The surface covered by this 73-residue minibinder is a mostly helical patch of a MADF domain-containing protein from Pancrustacea, where exposed nonpolar side chains lie beside a short loop and several charged residues. All structures here were computed, and every statement about binding is a prediction from a modeled interface, not a measurement.

Target sequence: MAQKTSAKEKEREFISECIQLYRDLPALWNVKSKLYHDRDKKSMAYDLLLSKYQEMFPKANKDDLKKKFNALRTNYRKELKKHMDSMKSGASADSIYEPTLWYYSDMNFIHYQEMACDSESSMDITQNSDTQNSVEDDVEQNTVCL

Starting binder: MSLRIIRTLFQIMIRRIEKYIDNLEEIVKKARKSGKINSKDYFEIMIRLFKLATKLDRLEQKMDFVFEILEER

This is the structural model for those sequences.
């Protein structure tokens, strides 16, 4: 059997669980959601996420939680920017930066929300037929700016 | 029946379901305060109610998209 799971691995697994719960609470990140604009729903969402977060960090308060998730989003956006900038250079597909942030895929739902907002066009049937299915819940436009 | 009337009827139905979810949230909060459910059950029920509200919001967004397409014809 492998050695015990390290404390670092356990913390990463726990943070990933918190990010998965965060995704299910669009009041905290999705500006297109009515829940984001609802003060009571947003407050309840923070209470639920804090309750989960306190399983590993029992003394944490809402400010600690907000600071943690602000840092998580900021680091995600830095990785996303590296990836996106490498694609815009166009010099070679082989030079595309591949993110190495360990929770990058967990946070991708934020990017998909931004893509839907940026690419929304009123009249292009070709765009609409390809992009309609999955993007509307995944990424907040304003969250990108931190 | 015009497209705008049909859209309005769906919006009214969504608002009624939203109110029902809000009422359930209040019932669950009261049950927690009175000690009739423990904190684990409270958390699980509240998460599921939040997921229902999220699904309803997604449904409304998809309906709005469909109606925008139909009204552009």
């Amino acid at each position: 059997m492998a050695q015990k799971t390290s404390a670092k691995e356990k913390e990463r697994e726990f943070i990933s669980e918190c990010i998965q719960l965060y995704r299910d609470l669009p009041a905290l990140w999705n500006v297109k959601s009515k829940l984001y604009h609802d003060r009571d729903k947003k407050s309840m969402a923070y209470d639920l996420l804090l309750s989960k977060y306190q399983e590993m960090f029992p003394k944490a308060n809402k400010d600690d939680l907000k600071k943690k998730f602000n840092a998580l989003r900021t680091n995600y956006r830095k990785e996303l920017k590296k990836h996106m900038d490498s694609m815009k250079s166009g010099a070679s597909a082989d030079s595309i930066y591949e993110p190495t942030l360990w929770y990058y895929s967990d946070m991708n739902f934020i990017h998909y929300q931004e893509m839907a907002c940026d690419s929304e066009s009123s009249m292009d049937i070709t765009q609409n037929s390809d992009t309609q299915n999955s993007v509307e819940d995944d990424v907040e436009q304003n969250t990108v700016c931190l | 029946m015009s497209l705008r009337i049909i859209r309005t009827l769906f919006q009214i139905m969504i608002r009624r379901i939203e109110k029902y979810i809000d009422n359930l949230e209040e019932i669950v909060k009261k049950a927690r305060k009175s000690g009739k459910i423990n904190s684990k059950d409270y958390f699980e029920i509240m998460i599921r109610l939040f997921k229902l509200a999220t699904k309803l919001d997604r449904l409304e967004q998809k309906m709005d998209f469909v109606f925008e397409i139909l009204e552009e014809r």

At the start, the binder's second helix laid F43, M46, I47, F50, A53 and T54 across target L21, L25, P26, A27, L35, A45 and L48. Its first helix supplied acidic partners for target K34 and K41. Mutated positions below always belong to the binder.

Round 1 combined E18K, D57E and R58F. E18 had formed a salt bridge with target K34, D57 had hydrogen-bonded to target S33, and R58 had no steady contact. The variant was predicted to bind much more weakly and was dropped. In a shifted pose, E57 kept its hydrogen bond and F58 reached target I125, but K18 put a positive charge beside target K34. Repulsion replacing attraction was a plausible cause.

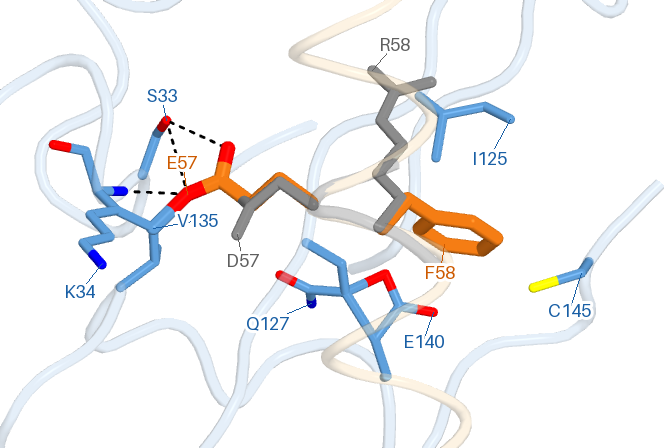
D57E and R58F near target S33, K34 and I125, with the old binder overlaid on the new pose; old side chains are gray, new ones orange and target residues blue. Throughout, dashed lines are the polar contacts of just the one model drawn; only those that persist from model to model count as bonds in the text.

Round 2 made R15H, E18Q and E60L around target K34, which had a like-charged neighbor in R15 and salt bridges with E18 and E60. Predicted binding was far weaker, and the starting design stayed. No reliable pose emerged, but removing both of the lysine's acidic partners probably outweighed any relief from losing the arginine.

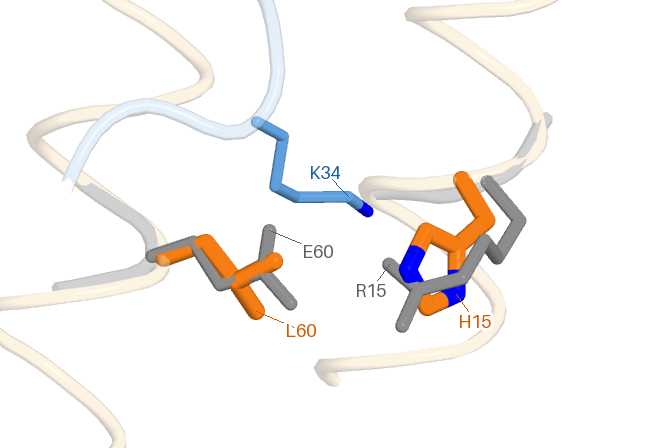
E60L and R15H beside target K34, overlaid on the earlier pose.

Round 3 tried F65L, at a second-helix position with no lasting target contact. Predicted binding was essentially unchanged. The leucine made no contact either, and it was not kept.

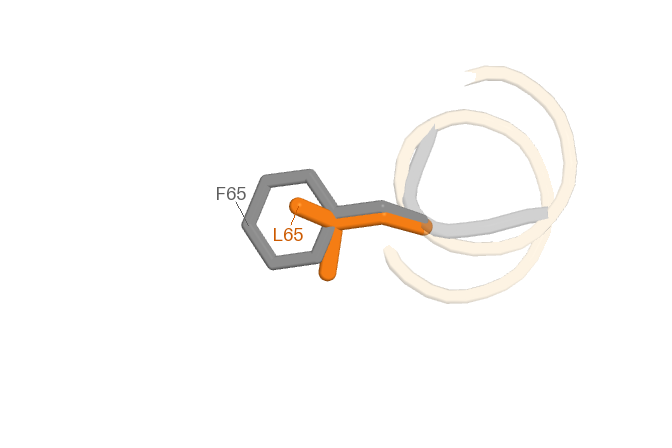
F65L, with no target residue close enough to draw.

Round 4 brought T54V, Q61R and E71L to the second helix. T54 had rested on target P26, Q61 had hydrogen-bonded to the backbone of target K32, and E71 lacked a partner. This design was predicted to bind more tightly and became the running best. V54 touched both target P26 and L35, R61 only grazed the target's N30, K32 and S33, and L71 remained unengaged. Replacing threonine's hydroxyl with a methyl may have suited the nonpolar surroundings, though no mutation was tested alone.

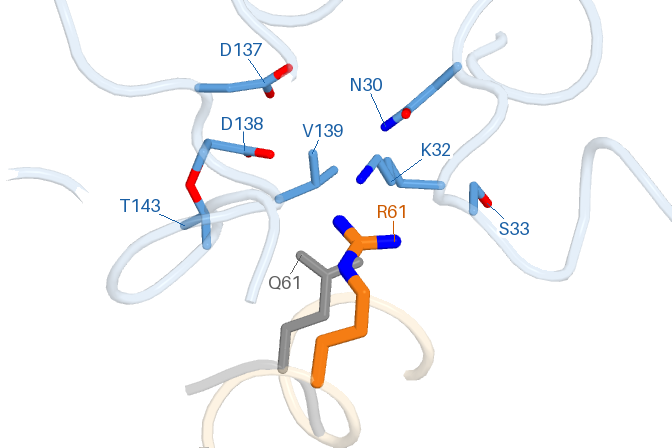
Q61R near target N30, K32 and S33.

Round 5 tested D22W, F50Y and K62S. D22 had paired with target K41, F50 had nestled among target L25, A27, L35, K41, M44 and A45, and K62 had no steady contact. Much weaker binding was predicted, so all three were discarded. W22 lost the salt bridge and found nothing in its place. Y50 hydrogen-bonded to the backbone of target A27 but left target L35 and K41, suggesting that the new bond could not repay the lost packing and charge pairing.

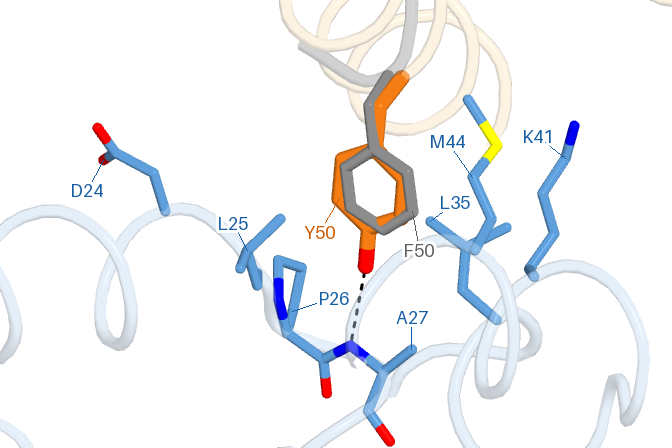
F50Y among target L25, P26, A27, L35, K41 and M44.

Round 6 made the single mutation E25I in the first helix, where the glutamate had bridged to target K41 and leaned on target M44. The variant was predicted to bind more tightly and took over as the running best. The pose shifted, and I25 kept only the methionine contact. A nonpolar side chain probably suited that neighbor better, while binder D22 still offered target K41 a countercharge.

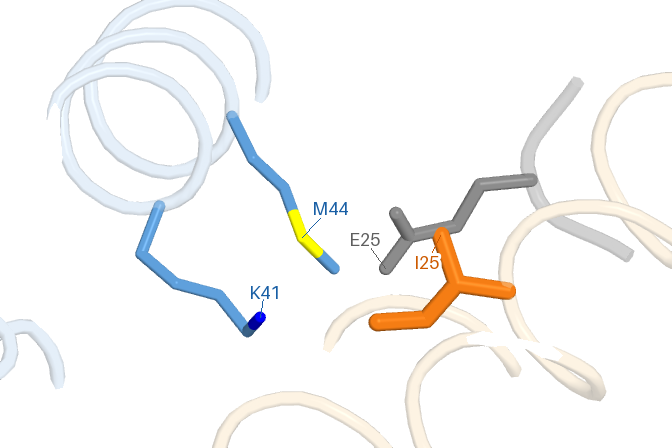
E25I beside target K41 and M44.

Round 7 reversed a charge with E72R, in the binder's tail, which had no steady contact there. Predicted binding stayed about level. Although the pose moved, the arginine found no partner and was not retained.

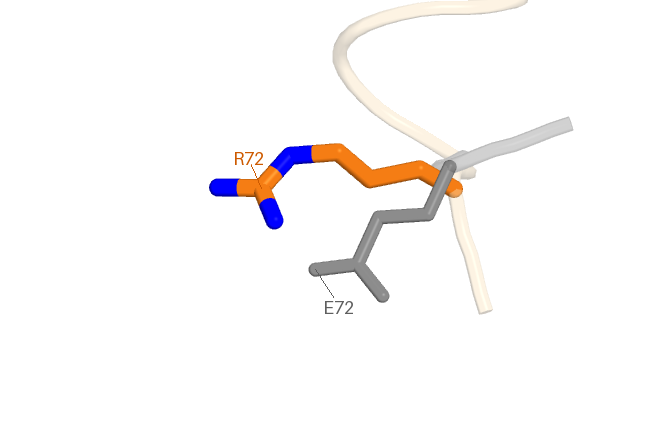
E72R, with no target residue within drawing range.

Round 8 combined I47M, V54N and E60D. I47 had packed against target L21 and L48, V54 against target P26 and L35, and E60 had paired with target K34. The model predicted little change in binding, and the running best stood. In a shifted pose, M47 added target L25, N54 traded target L35 for a hydrogen bond to the backbone of target D24, and D60 kept the salt bridge. Gains and losses may have canceled.

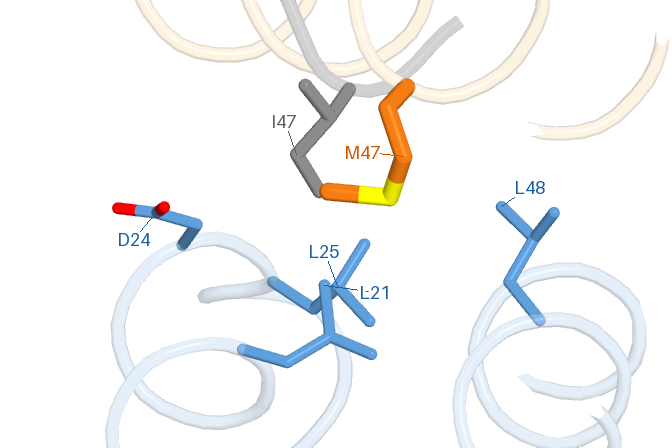
I47M among target L21, D24, L25 and L48.

Round 9 introduced D22E, I25R and I47F. The old residues had met target K41, target M44, and target L21 and L48, respectively. The variant was predicted to bind far more weakly and was set aside. Without a dependable pose the cause was uncertain, though arginine could have repelled target K41 and a rigid ring could have crowded the leucines.

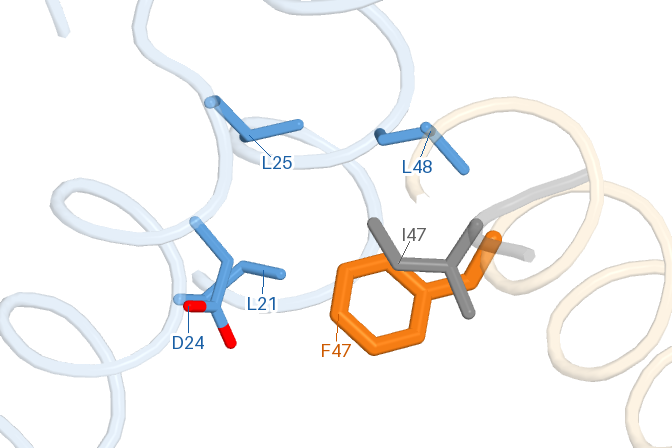
I47F with target L21, D24, L25 and L48.

Round 10 tried V54A, R61H and F65I. V54 had spanned target P26 and L35, R61 had brushed the target loop around K32, and F65 had no steady partner. Predicted binding became much weaker, and none was kept. The pose moved, A54 reached only target P26, and neither H61 nor I65 engaged. Binder F50 also lost target L35. Alanine may have been too small, lacking both valine's reach and the hydrogen bond that asparagine had offered.

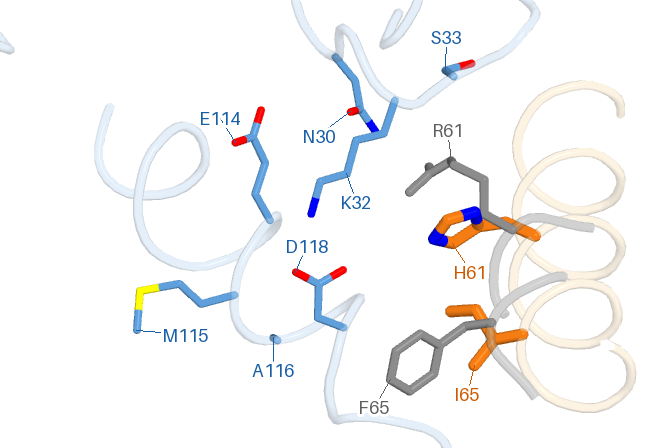
R61H and F65I, with target N30, K32, S33 and M115 among the residues drawn.

Round 11 made F50Y, K51Y and K62R. F50 had occupied the middle of the patch, K51 had formed a salt bridge with target D24, and K62 had skimmed target E120. The combination was predicted to bind much more weakly and was rejected. In an altered pose, Y50 again bonded to the backbone of target A27 and lost target K41, Y51 held target D24 by a neutral hydrogen bond, and R62 was unpaired. The missing charge pair or the cost of burying a hydroxyl could have been responsible.

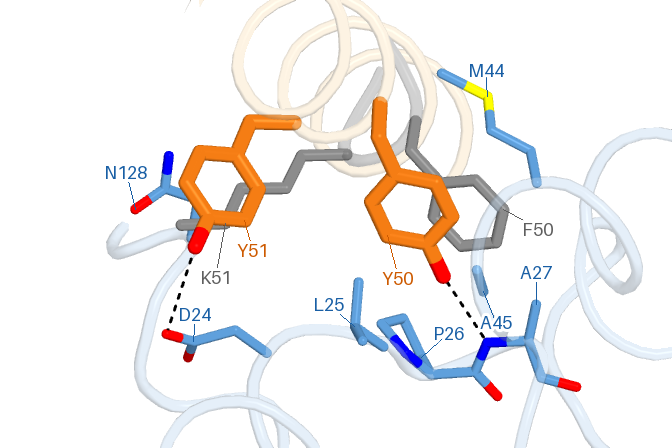
F50Y and K51Y near target D24, L25, P26, A27, M44 and A45.

Round 12 changed the second helix with S39K, E44D and I47L. Only I47 had made steady contacts, with target L21 and L48. Tighter binding was predicted, making this the running best. L47 kept both leucines, K39 lightly touched target S51, and D44 had no partner. As the pose adjusted, binder F43 exchanged target L21 for S51, and binder F50 exchanged target L35 for L48. Leucine's shape may have seated the helix better, but the contacts did not single out a cause.

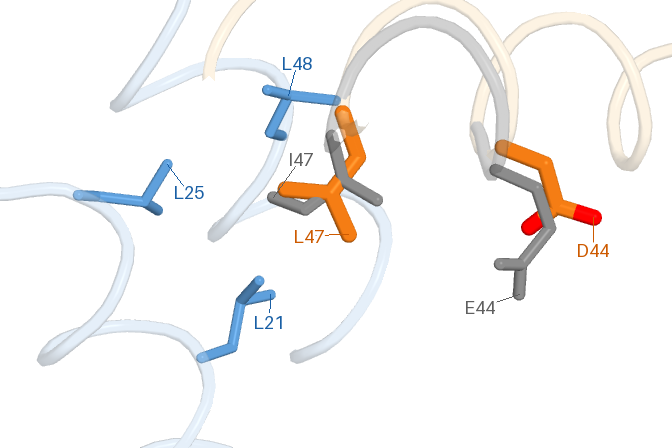
I47L and E44D, shown with target L21, L25 and L48.

Round 13 tested D22W, L47V and D57V. D22 had paired with target K41, L47 had touched target L21 and L48, and D57 had hydrogen-bonded to target S33 and the backbone of target K34. Predicted binding fell sharply, so the running best stayed. W22 now lay on target L35, K41 and M44, V47 lost target L48, and V57 touched target K34 and L35 without hydrogen bonds. The added nonpolar contacts apparently could not replace what was lost.

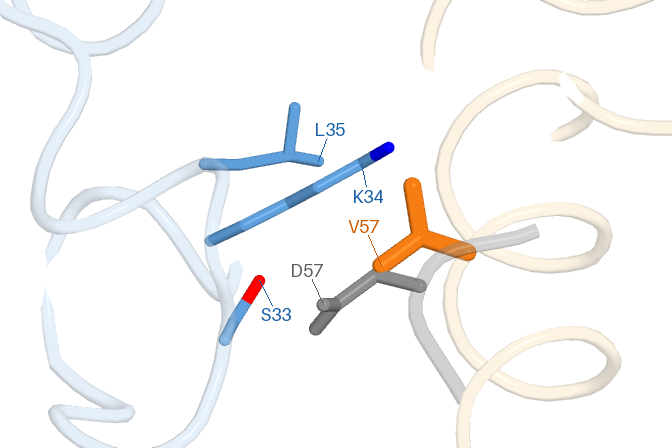
D57V beside target S33, K34 and L35.

Round 14 combined R15K, D57P and R61A. R15 had sat near target K34, D57 had supplied its two hydrogen bonds, and R61 had grazed the same region. This variant was predicted to bind far more weakly and was dropped. K15 preserved the like-charge pairing, A61 lost contact, and P57 merely rested on target K34. Proline could not make aspartate's bonds and may also have strained the helix.

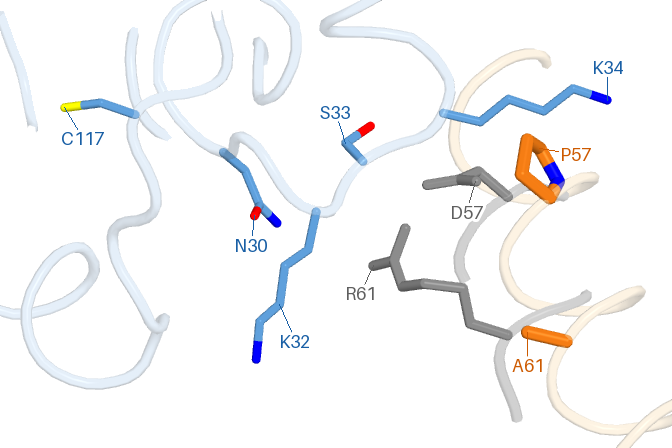
D57P and R61A near target N30, K32, S33, K34 and C117.

Round 15 made K33R, D41Q and E60D. Of the old residues, only E60 had a steady partner, target K34. Binding was predicted to be about the same, and nothing was carried forward. R33 and Q41 stayed unengaged while D60 preserved the salt bridge, suggesting that charge mattered more than length there.

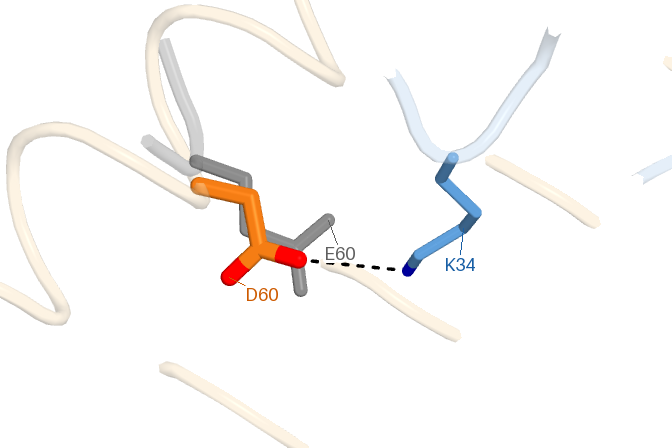
E60D beside target K34.

Round 16 tried D57E alone, lengthening the acid that bonded to target S33 and the backbone of target K34. The prediction showed no real change in binding, and aspartate stayed. Glutamate kept both hydrogen bonds, which suggested that the loss in round 1 had come mainly from E18K or R58F.

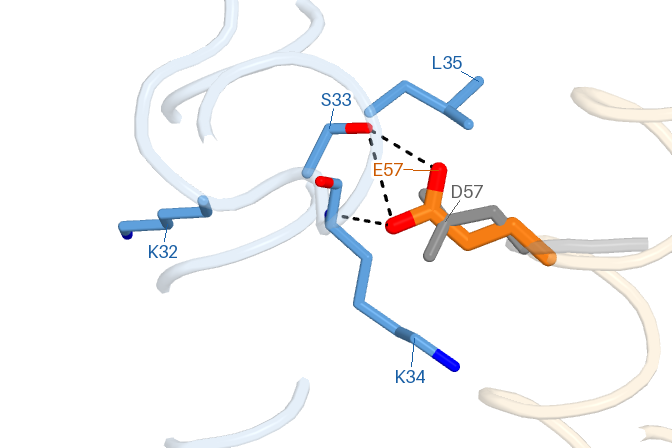
D57E near target K32, S33, K34 and L35.

Round 17 revisited F65L, with the phenylalanine now just brushing target E120. Predicted binding held steady, and the mutation was not adopted. Leucine gave up that faint contact, which had probably contributed little.

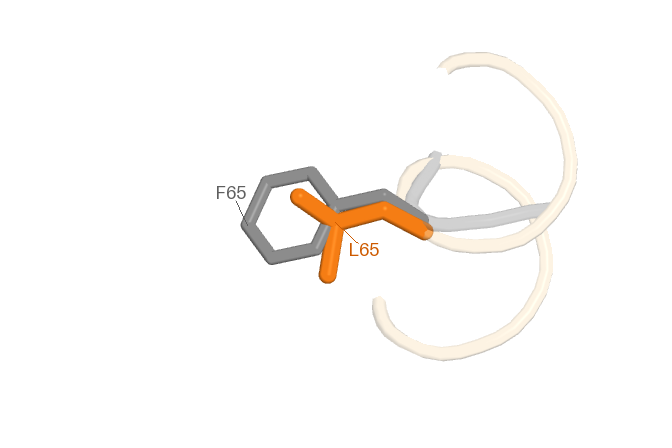
F65L, with no target residue near enough to show.

Round 18 introduced L47N, D57I and R61N. L47 had packed on target L21 and L48, while D57 had bonded, and R61 lain loosely, near target S33. The design was predicted to bind much more weakly and was discarded. No trustworthy pose was found. The chemistry seemed mismatched at two sites, with a polar amide facing leucines and a hydrocarbon facing hydrogen-bond donors.

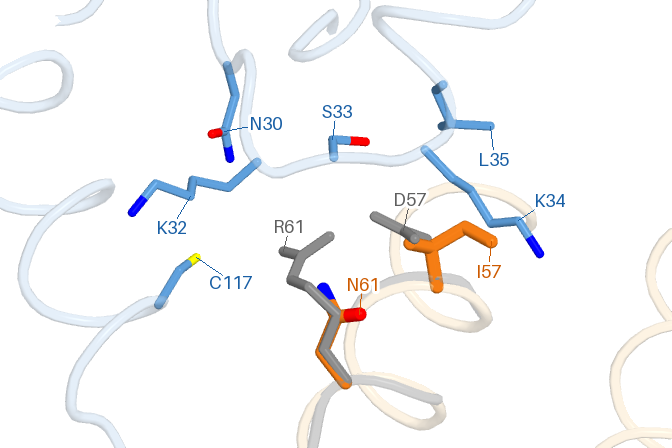
D57I and R61N near target K32, S33, K34 and L35, overlaid on the earlier pose.

Round 19 reversed a charge with K62E, where the lysine had no steady contact. Predicted binding barely moved. The glutamate likewise went unpaired and was not kept.

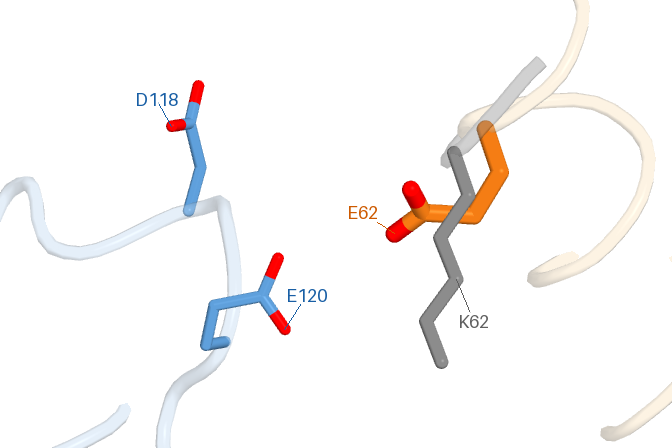
K62E with target D118 and E120.

The best design overall came from round 12. It carried E25I, S39K, E44D, I47L, T54V, Q61R and E71L, had a confidently modeled interface, and was predicted to bind far more tightly than the start.

Final binder: MSLRIIRTLFQIMIRRIEKYIDNLIEIVKKARKSGKINKKDYFDIMLRLFKLAVKLDRLERKMDFVFEILLER

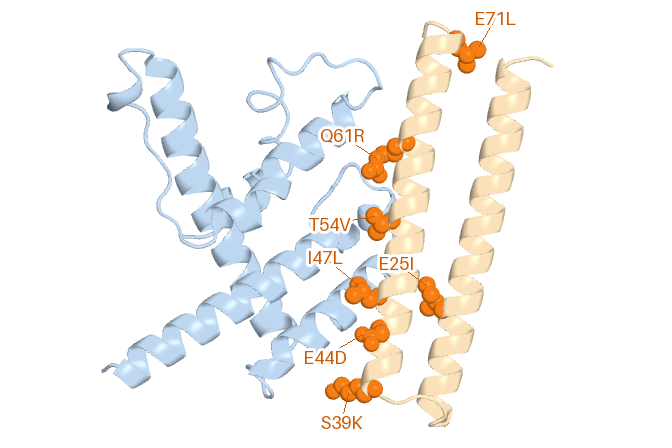
The final complex, with the target pale blue, the binder pale orange and side chains that differ from the start as orange spheres.

For this target, the predictions favored a nonpolar core on the binder's second helix. F50 lay at its center, flanked by F43 on target L48, leucine at 47 against target L21 and L48, and valine at 54 across target P26 and L35. Target M44 was covered by binder M46 and by isoleucine at 25, which was preferred to glutamate and was the only gain traced to one mutation.

Around that core, the predictions favored acids at binder positions 18 and 60 for target K34 and at 22 for target K41, with lysine at 51 for target D24. Position 57 suited either aspartate or glutamate, bonding to target S33 and the backbone of target K34. The mutations tried at binder positions 62, 65 and 72 on their own made little difference.

The features to avoid were all inferred from combined mutations: stripping away those acids, adding positive charge near the target's lysines, tyrosine at 50, alanine at 54, a small, polar or aromatic residue at 47, and proline or other nonpolar residues at 57.